# Antibody Fv design against BolA-like protein

Target, BolA-like protein: MGVVSEESVRKCLNEALKPSHLEITDFSDGCGNKYNILVVSEKFDGLSTLESHRLVQKALGDKFDHIHALSINTYTLEKWKNKSK

Starting antibody, VH and VL, each numbered sequentially along the chain shown: VH: DVQLQESGPSLVKPSQTLSLTCSVTGDSFSTGYWSWIRKFPGNRLEYMGFVNYSGSANYNPSLKSRISITRDTSKNQYYLDLNSVTTEDTATYYCANYRGSYWGQGTLVTVSA VL: DIVLTQSPATLSVTPGNSVSLSCRASQSVIIDLHWYQQKSHESPRLLIKYIDMLDSGIPSRFSGSGSGTDFTLSINSVETEDFGMYFCQQSYQDPNTFGGGTKLEIK

Predicted structure:
């Protein structure tokens, strides 16, 4: 399988989640793609943490199956504003 | 537990403004997105628009010149104003949160001379 | 506007049998496809959000599938309380739109 680029991950997440803030940290090494994703989106409003993470996985689609390690942090706009205070 | 309830007139004359109130009970009003949806005779649903927690509204373009959605967080209420109604605006009007997990019971509004 | 086309318009089924309802979007809605049930004289009830995620309190006999433009609501072993109207809704592009509905009725 090919390498899942940070650019392709960013494109998928932007299209599906329309985030107001998106951080992708690439920890990839010789073992495969490894990413940390922090995403702020209105789409997480009313979702549990598990549901929010599942929504991120759904946004990645088939690319999710080719990521060796993935860490996800999700925020609503309100939670993101409150965190920075 | 969130509950929504519509209130307002059931009969409105053509050319008047249709004004409805949605009362929200529970602890989520100030942070949510709040919508108006209507169902026409014949089971066609139309999404009219929503207002968010900051007071910003988004409207269906087909209604943009006639619609206003506003809120009053001190009363946990949000409002629909639809100007210049015609008989084609006869429908059951629902308030709902944006994600659609909570709906009011609906109120039938008839526009008739 | 994104048009959602539901088929069939009416589906007759004997309780205990399984059914599938179709929703086709005029353009991709990515993951923003949701399903509602509405019985006579009741408000719509959210069944499934984001293609396949059951809303709280919805029986597991309901399931969703699909991607992009083609979506399916499945009801395994239909029960008598399941009869009514079913609507799909997209929230990908403003304005949000609904499909024309499928009436599920007893055979």
């Amino acid at each position: 399988m090919g390498v899942v680029s940070e650019e392709s991950v960013r494109k998928c997440l932007n299209e599906a989640l329309k985030p107001s803030h998106l951080e992708i940290t690439d920890f990839s090494d010789g073992c495969g793609n490894k990413y940390n994703i922090l995403v702020v989106s209105e789409k997480f409003d009313g979702l549990s943490t598990l549901e929010s993470h599942r929504l991120v996985q759904k946004a990645l689609g088939d690319k999710f199956d080719h990521i060796h390690a993935l860490s996800i942090n999700t925020y609503t706009l309100e939670k993101w504003k409150n965190k920075s205070k | 537990d969130v509950q929504l309830q519509e209130s307002g007139p059931s009969l409105v004359k053509p050319s008047q403004t249709l004004s409805l109130t949605c009362s929200v009970t529970g602890d989520s009003f100030s942070t949510g997105y709040w919508s108006w949806i209507r169902k026409f005779p014949g089971n066609r649903l139309e999404y009219m628009g929503f207002v968010n927690y900051s007071g910003s509204a988004n409207y269906n373009p087909s209604l943009k010149s006639r619609i206003s959605i506003t809120r009053d967080t001190s009363k946990n209420q949000y409002y629909l104003d639809l100007n210049s109604v015609t008989t084609e605006d006869t429908a059951t009007y629902y308030c709902a949160n944006y994600r659609g997990s909570y709906w009011g019971q609906g109120t039938l509004v008839t526009v008739s001379a | 506007d994104i048009v959602l086309t539901q088929s069939p318009a009416t589906l007759s089924v004997t309780p205990g049998n399984s059914v599938s309802l179709s929703c086709r979007a005029s353009q991709s809605v990515i993951i923003d496809l949701h399903w509602y049930q509405q019985k006579s004289h009741e408000s719509p009830r959210l069944l499934i959000k984001y293609i396949d995620m059951l809303d709280s309190g919805i029986p597991s006999r309901f399931s969703g599938s699909g991607s992009g433009t083609d979506f399916t609501l499945s009801i395994n072993s239909v029960e008598t309380e399941d009869f009514g109207m079913y609507f799909c809704q997209q929230s990908y592009q403003d304005p949000n739109t609904f499909g024309g509905g499928t009436k599920l009725e007893i055979k």

All structures here are computed, and every change in binding is a model's prediction rather than something observed.

## 1. VH, Y to H at position 33

The first mutation was Y to H at position 33 of VH, in CDR-H1. Under this mutation, binding to the target was predicted to be better, and H33 was carried forward into the current lead.

In the starting design, VH Y33 packed against the target's E42, an acidic helix residue. H33 kept that packing in the model and added a hydrogen bond to E42. A likely reason is that a smaller polar side chain suits this acidic spot better than tyrosine's large ring.

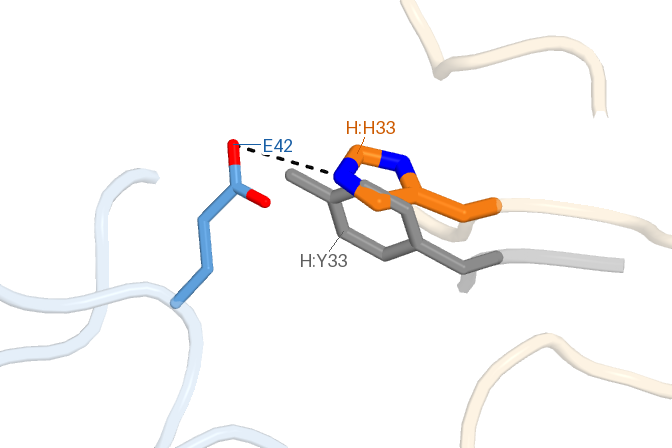
VH Y to H at position 33, with the old side chain in gray, the new one in orange and target residue E42 in blue. Each close-up shows one of several predicted models, with close polar atoms joined by dashes; the text follows the consensus of the predictions, so the two can differ.

## 2. VL, Y to F at position 50

Round 2 made the mutation Y to F at position 50 of VL, in CDR-L2. The variant's predicted binding to the target paralleled that of the current lead, so Y50 stayed.

VL Y50 packed on the target's L55, a helix residue. F50 held that contact and also reached L47, in a neighboring loop. Elsewhere the modelled contacts shifted in both directions: VH H33 now hydrogen-bonded to the target's D45 instead of packing on E42, while VL D52 lost a salt bridge with R54. Tyrosine and phenylalanine differ only by a hydroxyl, and the ring that meets the leucines was present in both, which probably explains the similar result.

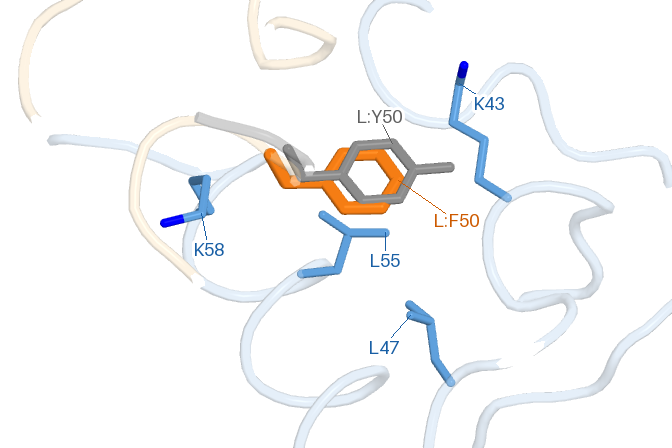
VL Y to F at position 50, with target residues K43, L47, L55 and K58.

## 3. VH, H to Q at position 33

This round returned to the CDR-H1 position changed in round 1, with the mutation H to Q at position 33 of VH. Predicted affinity after it stood level with that of the current lead, and H33 was retained.

H33 had both packed on and hydrogen-bonded to the target's E42. Q33 made only slight contact with E42 and D45. In partial exchange, VH Y53 came to pack on E42 and VL M53 on K58. Glutamine is also polar and of moderate size, so it may be tolerated beside these acidic residues for much the same reason as histidine, even with a weaker modelled contact.

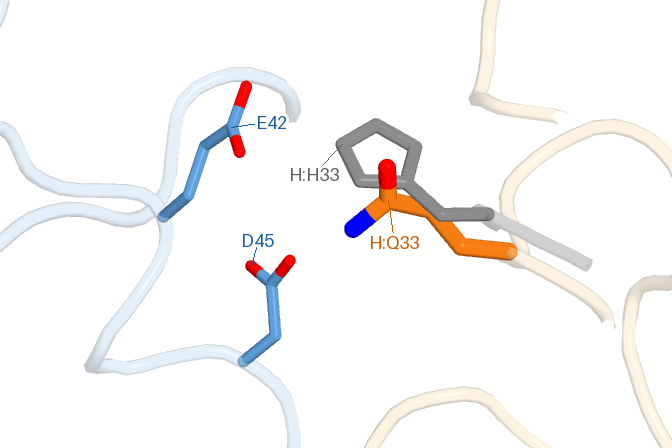
VH H to Q at position 33, with target residues E42 and D45.

## 4. VL, I to Q at position 30, D to F at position 32 and D to E at position 55

Three VL mutations were made together: I to Q at position 30 and D to F at position 32, both in CDR-L1, and D to E at position 55 in CDR-L2. As a result, predicted affinity decreased by a large margin, and none of the three was kept.

Q30 still packed on the target's E15 and A16, as I30 had. Position 55 had no steady target contact before or after. The clearest local change was at position 32, where D32 had formed a salt bridge with the target's K43. F32 instead packed on A16, K43 and L55. Losing a negative charge opposite a lysine is a plausible cost, but the salt bridge between VL K49 and the target's E51 also disappeared, as did a hydrogen bond from VH R99 to the backbone of E42. With three mutations at once, the drop can't be assigned to any one of them.

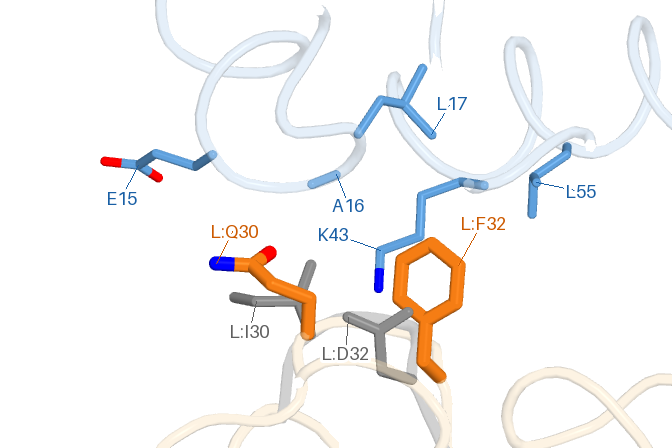
VL D to F at position 32 and I to Q at position 30, with target residues E15, A16, L17, K43 and L55.

## 5. VH, Y to W at position 53

The mutation in round 5 was Y to W at position 53 of VH, in CDR-H2. For this variant, binding to the target was predicted to persist essentially unchanged, and the current lead kept Y53.

VH Y53 packed on the target's L77, a helix residue. W53 gave up that contact and only grazed K81. The swap exchanged one large aromatic side chain for another, which may be why the position tolerated it. It also suggests that the exact contact with L77 was not decisive.

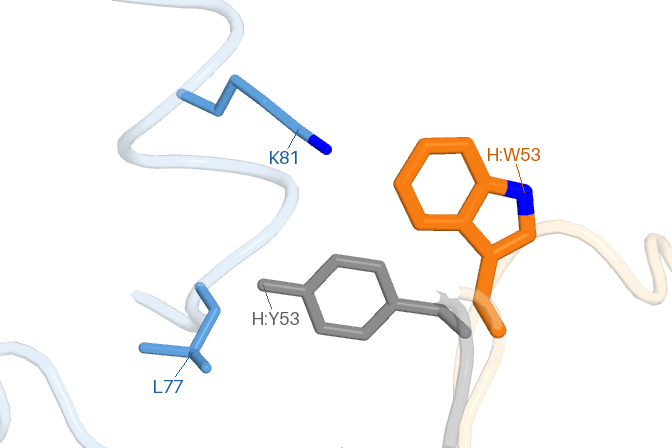
VH Y to W at position 53, with target residues L77 and K81.

## 6. VL, I to M at position 31, D to T at position 32 and Y to K at position 50

Round 6 combined three VL mutations: I to M at position 31 and D to T at position 32 in CDR-L1, with Y to K at position 50 in CDR-L2. Under this combination, binding to the target was predicted to be far worse, and the current lead was unchanged.

Before the change, I31 packed on the target's A16, L55 and K58, D32 paired with K43, and Y50 packed on L55. The model could not place the variant reliably, so there are no new contacts to compare. One possible reason is electrostatic: the mutations removed a negative charge facing K43 and added a positive one in a region that already holds K43 and K58. The individual contributions remain unknown.

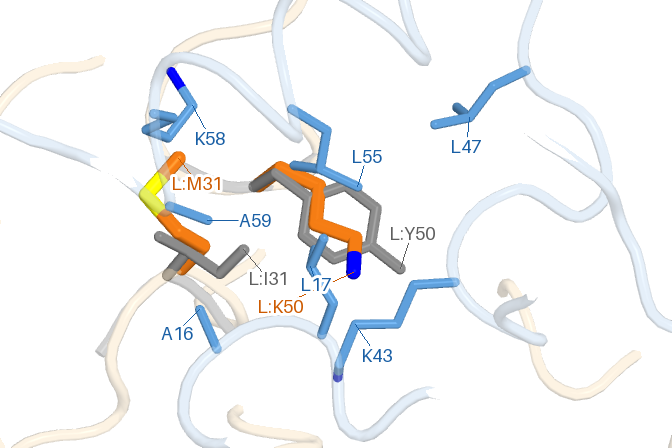
VL Y to K at position 50 and I to M at position 31, laid onto the earlier design's pose, with target residues A16, L17, K43, L47, L55, K58 and A59.

## 7. VL, K to E at position 49

This round tested K to E at position 49 of VL, a framework residue that touches the target. The variant's predicted binding underperformed that of the current lead, and K49 stayed.

VL K49 packed on the target's L47 and formed a salt bridge with E51. E49 kept only a faint contact with L47 and lost the salt bridge. The hydrogen bond from VH R99 to the backbone of E42 went as well. Reversing the charge most likely replaced an attraction to E51 with a repulsion.

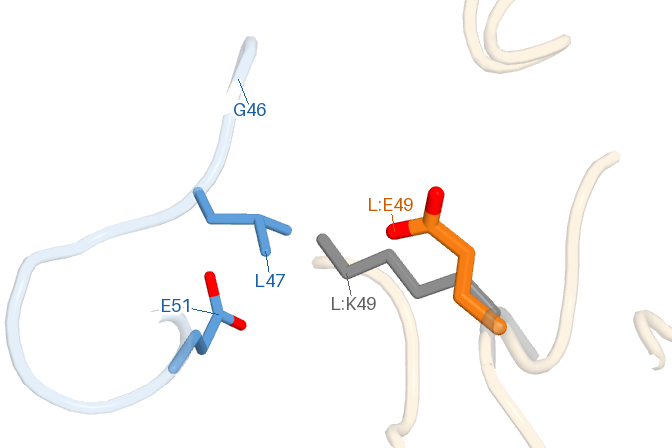
VL K to E at position 49, with target residues G46, L47 and E51.

## 8. VL, I to Y at position 30

Round 8 made the single mutation I to Y at position 30 of VL, in CDR-L1. Predicted affinity after it stood below that of the current lead, so I30 was kept.

VL I30 packed on the target's E15 and A16, which are neighbors on a helix. Y30 still packed on E15 but lost A16. Across the interface, VH H33 lost both its packing on E42 and its hydrogen bond to it. Tyrosine is bulkier and more polar than isoleucine, and probably a poorer match for the small, nonpolar A16.

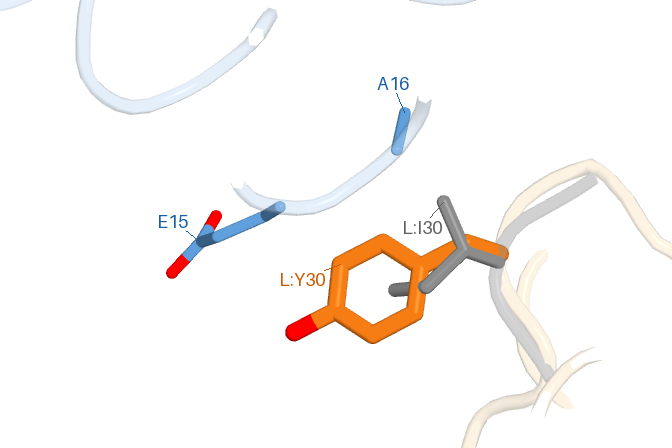
VL I to Y at position 30, with target residues E15 and A16.

## 9. VL, Y to M at position 50

The mutation here was Y to M at position 50 of VL, the CDR-L2 position seen in rounds 2 and 6. As a result, predicted affinity decreased greatly, and the current lead kept Y50.

Y50 had packed on the target's L55. With M50, the model found no binding arrangement it could support with confidence. Methionine is nonpolar and fairly large, so greasiness alone doesn't seem to be enough. Since phenylalanine had been tolerated here, the likelier loss is the flat aromatic ring.

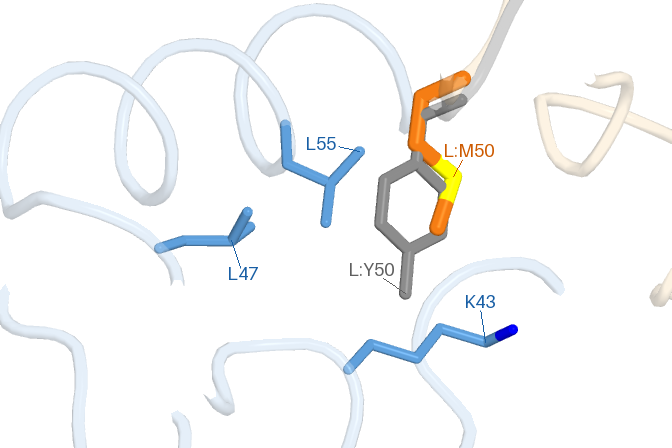
VL Y to M at position 50, with target residues K43, L47 and L55.

## 10. VL, Y to F at position 50, D to E at position 55 and S to D at position 91

Three VL mutations were combined: Y to F at position 50 and D to E at position 55, both in CDR-L2, and S to D at position 91 in CDR-L3. For this variant, binding to the target was predicted to improve, and all three mutations were carried forward alongside VH H33.

F50 packed on the target's L47 and L55, where Y50 had packed on L55 alone. E55, like D55, had no steady contact. S91 had also lacked one, while D91 came loosely near K43. An added negative charge near that lysine may help, but the evidence is thin. The packing of VH H33 on E42 and the hydrogen bond from VH R99 to the E42 backbone were both lost, so the contacts don't fully explain the gain. Y50F alone had been level in round 2, which points to D55E, S91D or the combination, without separating them.

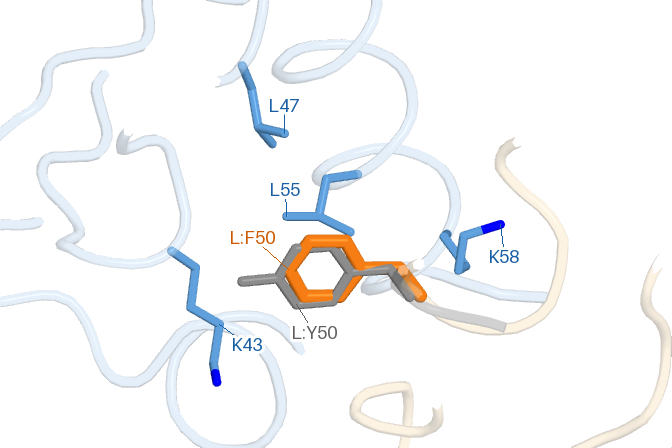
VL Y to F at position 50, with target residues K43, L47, L55 and K58.

## 11. VL, K to L at position 49

Round 11 revisited the framework position from round 7 with K to L at position 49 of VL. Under this mutation, binding to the target was predicted to be worse, and K49 stayed in the current lead.

K49 packed on the target's L47 and paired with E51. L49 barely reached L47 and could not form the salt bridge. VL F50 also lost its packing on L47. Leucine might have been expected to suit a leucine neighbor, but the missing positive charge opposite E51 probably mattered more.

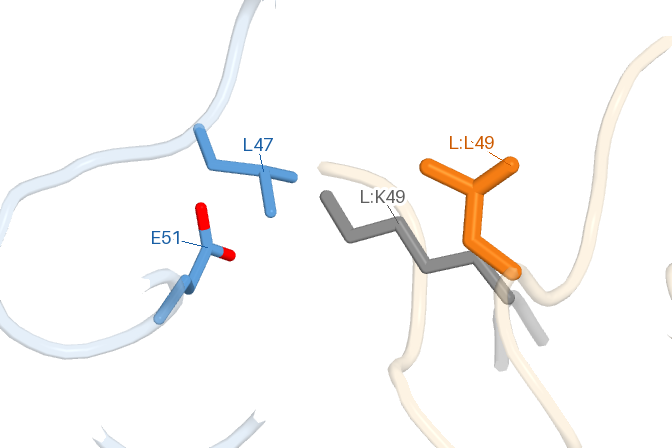
VL K to L at position 49, with target residues L47 and E51.

## 12. VL, I to F at position 30, F to Y at position 50 and M to D at position 53

This round joined three VL mutations: I to F at position 30 in CDR-L1, with F to Y at position 50 and M to D at position 53 in CDR-L2. The variant's predicted binding fell far below that of the current lead, and none was adopted.

I30 had packed on the target's E15 and A16, F50 on L47 and L55, and M53 on E51. No dependable placement emerged for the variant, so its contacts can't be read. Placing D53 beside the acidic E51 would be expected to cause repulsion, which may have contributed. The three effects were not separated.

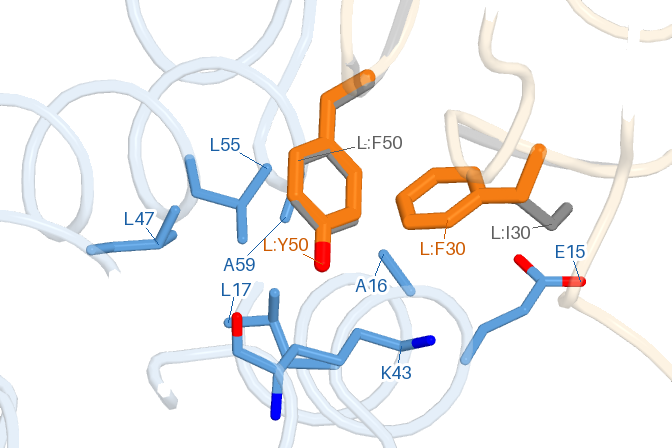
VL F to Y at position 50 and I to F at position 30, laid onto the earlier design's pose, with target residues E15, A16, L17, K43, L47, L55 and A59.

## 13. VH, Y to D at position 53

The mutation was Y to D at position 53 of VH, the CDR-H2 position from round 5. Predicted affinity after it stood below that of the current lead, and Y53 remained.

Y53 packed on the target's L77, whereas D53 had no steady contact with the target. A short, charged side chain is a poor partner for leucine. Tryptophan had also lost the L77 contact without a predicted penalty, so the loss of aromatic bulk or the added negative charge may matter more than that one contact.

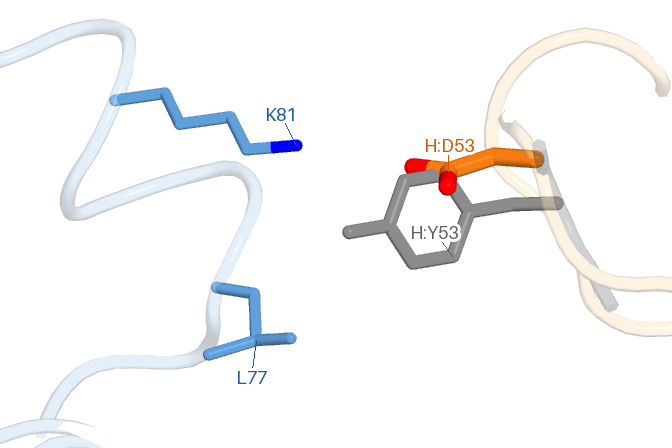
VH Y to D at position 53, with target residues L77 and K81.

## 14. VL, Y to V at position 92

Round 14 changed Y to V at position 92 of VL, in CDR-L3. As a result, predicted affinity decreased, and the current lead kept Y92.

Y92 packed on the target's K18, a loop residue, and its backbone hydrogen-bonded to the same lysine. V92 had only marginal contact with K18, and the backbone bond was gone. VH R99 gained a hydrogen bond to the backbone of D45, but VL E55 now sat near the like-charged E51. Valine's smaller side chain, with no aromatic ring, probably covers the lysine less well.

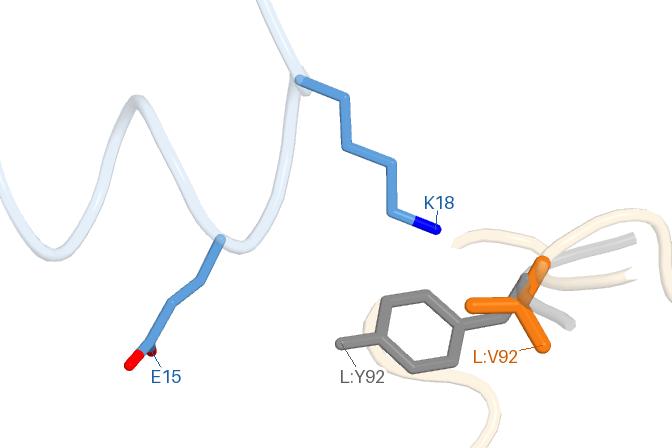
VL Y to V at position 92, with target residues E15 and K18.

## 15. VL, I to W at position 31

Here the mutation was I to W at position 31 of VL, in CDR-L1. For this variant, binding to the target was predicted to deteriorate sharply, and I31 was retained.

I31 packed on the target's A16, L55 and K58. W31 kept all three contacts and added A59, while VH H33, Y53 and R99 also gained contacts. The only listed loss was the packing of VL I30 on A16. The contacts therefore don't account for so large a drop. Tryptophan's bulk may strain the surrounding fit, but that is only a guess.

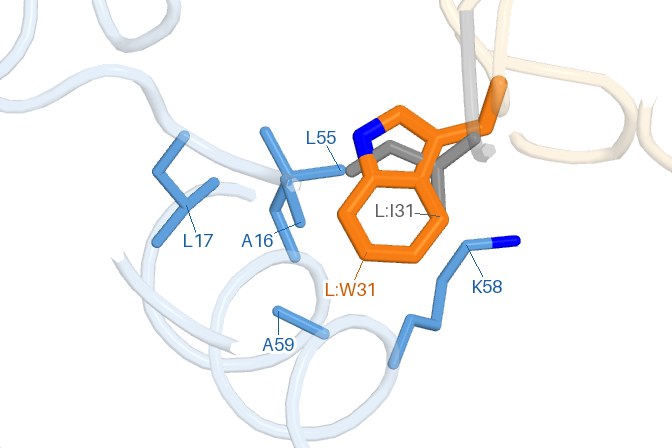
VL I to W at position 31, with target residues A16, L17, L55, K58 and A59.

## 16. VL, F to G at position 50

The mutation was F to G at position 50 of VL, in CDR-L2. Under it, binding to the target was predicted to be far worse, and F50 stayed.

F50 had packed on the target's L47 and L55. Glycine has no side chain to cover either leucine, and the model could not settle on a credible pose. Loss of the aromatic contact is the likely reason.

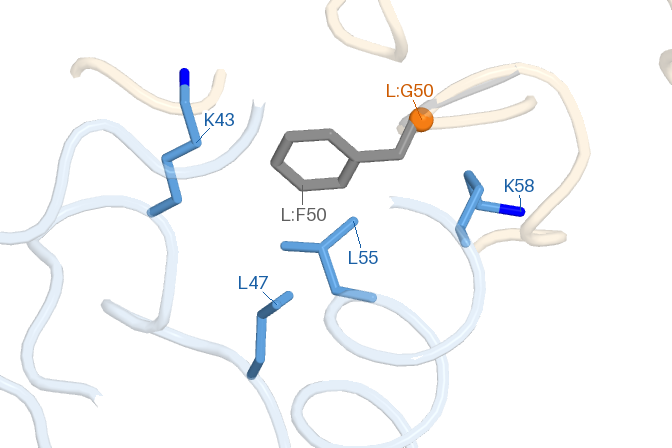
VL F to G at position 50, laid onto the earlier design's pose, with target residues K43, L47, L55 and K58.

## Final design

The best design overall was the one from round 10, carrying VH Y33H with VL Y50F, D55E and S91D. Its predicted binding was far better than that of the starting antibody, though the modelled interface earned only moderate confidence. In this final model, VH H33 hydrogen-bonded to the target's D45.

Final design, VH and VL: VH: DVQLQESGPSLVKPSQTLSLTCSVTGDSFSTGHWSWIRKFPGNRLEYMGFVNYSGSANYNPSLKSRISITRDTSKNQYYLDLNSVTTEDTATYYCANYRGSYWGQGTLVTVSA VL: DIVLTQSPATLSVTPGNSVSLSCRASQSVIIDLHWYQQKSHESPRLLIKFIDMLESGIPSRFSGSGSGTDFTLSINSVETEDFGMYFCQQDYQDPNTFGGGTKLEIK

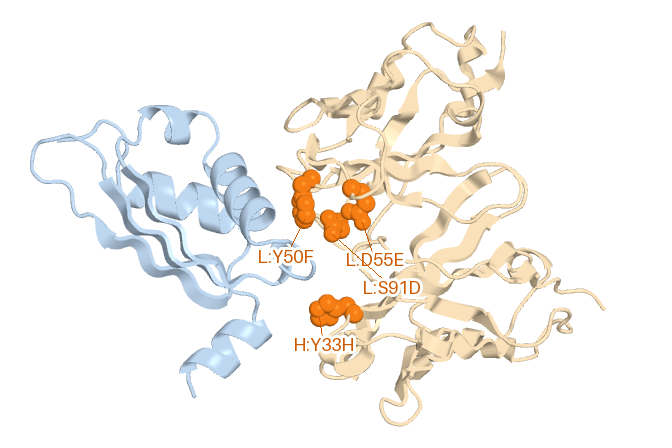
The whole final complex, with the target in pale blue, the binder in pale orange and the side chains that differ from the start as orange spheres.

## What this target wants from a binder

The predictions favor a VL-centered interface that pairs nonpolar contacts with matched charges. At VL position 50, they favor an aromatic ring over the target's L47 and L55: tyrosine and phenylalanine were level when compared directly, while methionine and glycine were far worse. VL position 49 calls for a positive charge facing E51, since both glutamate and leucine lowered predicted binding.

VL positions 30 and 31 favor isoleucine against the helix around A16. Tyrosine at 30 and tryptophan at 31 were both unfavorable, so larger aromatics are best avoided there. A negative charge at VL 32 appears useful opposite K43, although its replacements were tested only in combinations. VL 92 favors tyrosine over valine beside K18.

On VH, position 33 favors a moderately sized polar residue near E42 and D45, with histidine and glutamine predicted about equal. Position 53 accepts tyrosine or tryptophan but not aspartate. More broadly, negative charge looks risky near E51 and more promising near K43, where S91D was part of a successful combination but was never tested alone. VL D52, which paired with K58 in the final model, was never varied, so its importance rests on the modelled contact alone.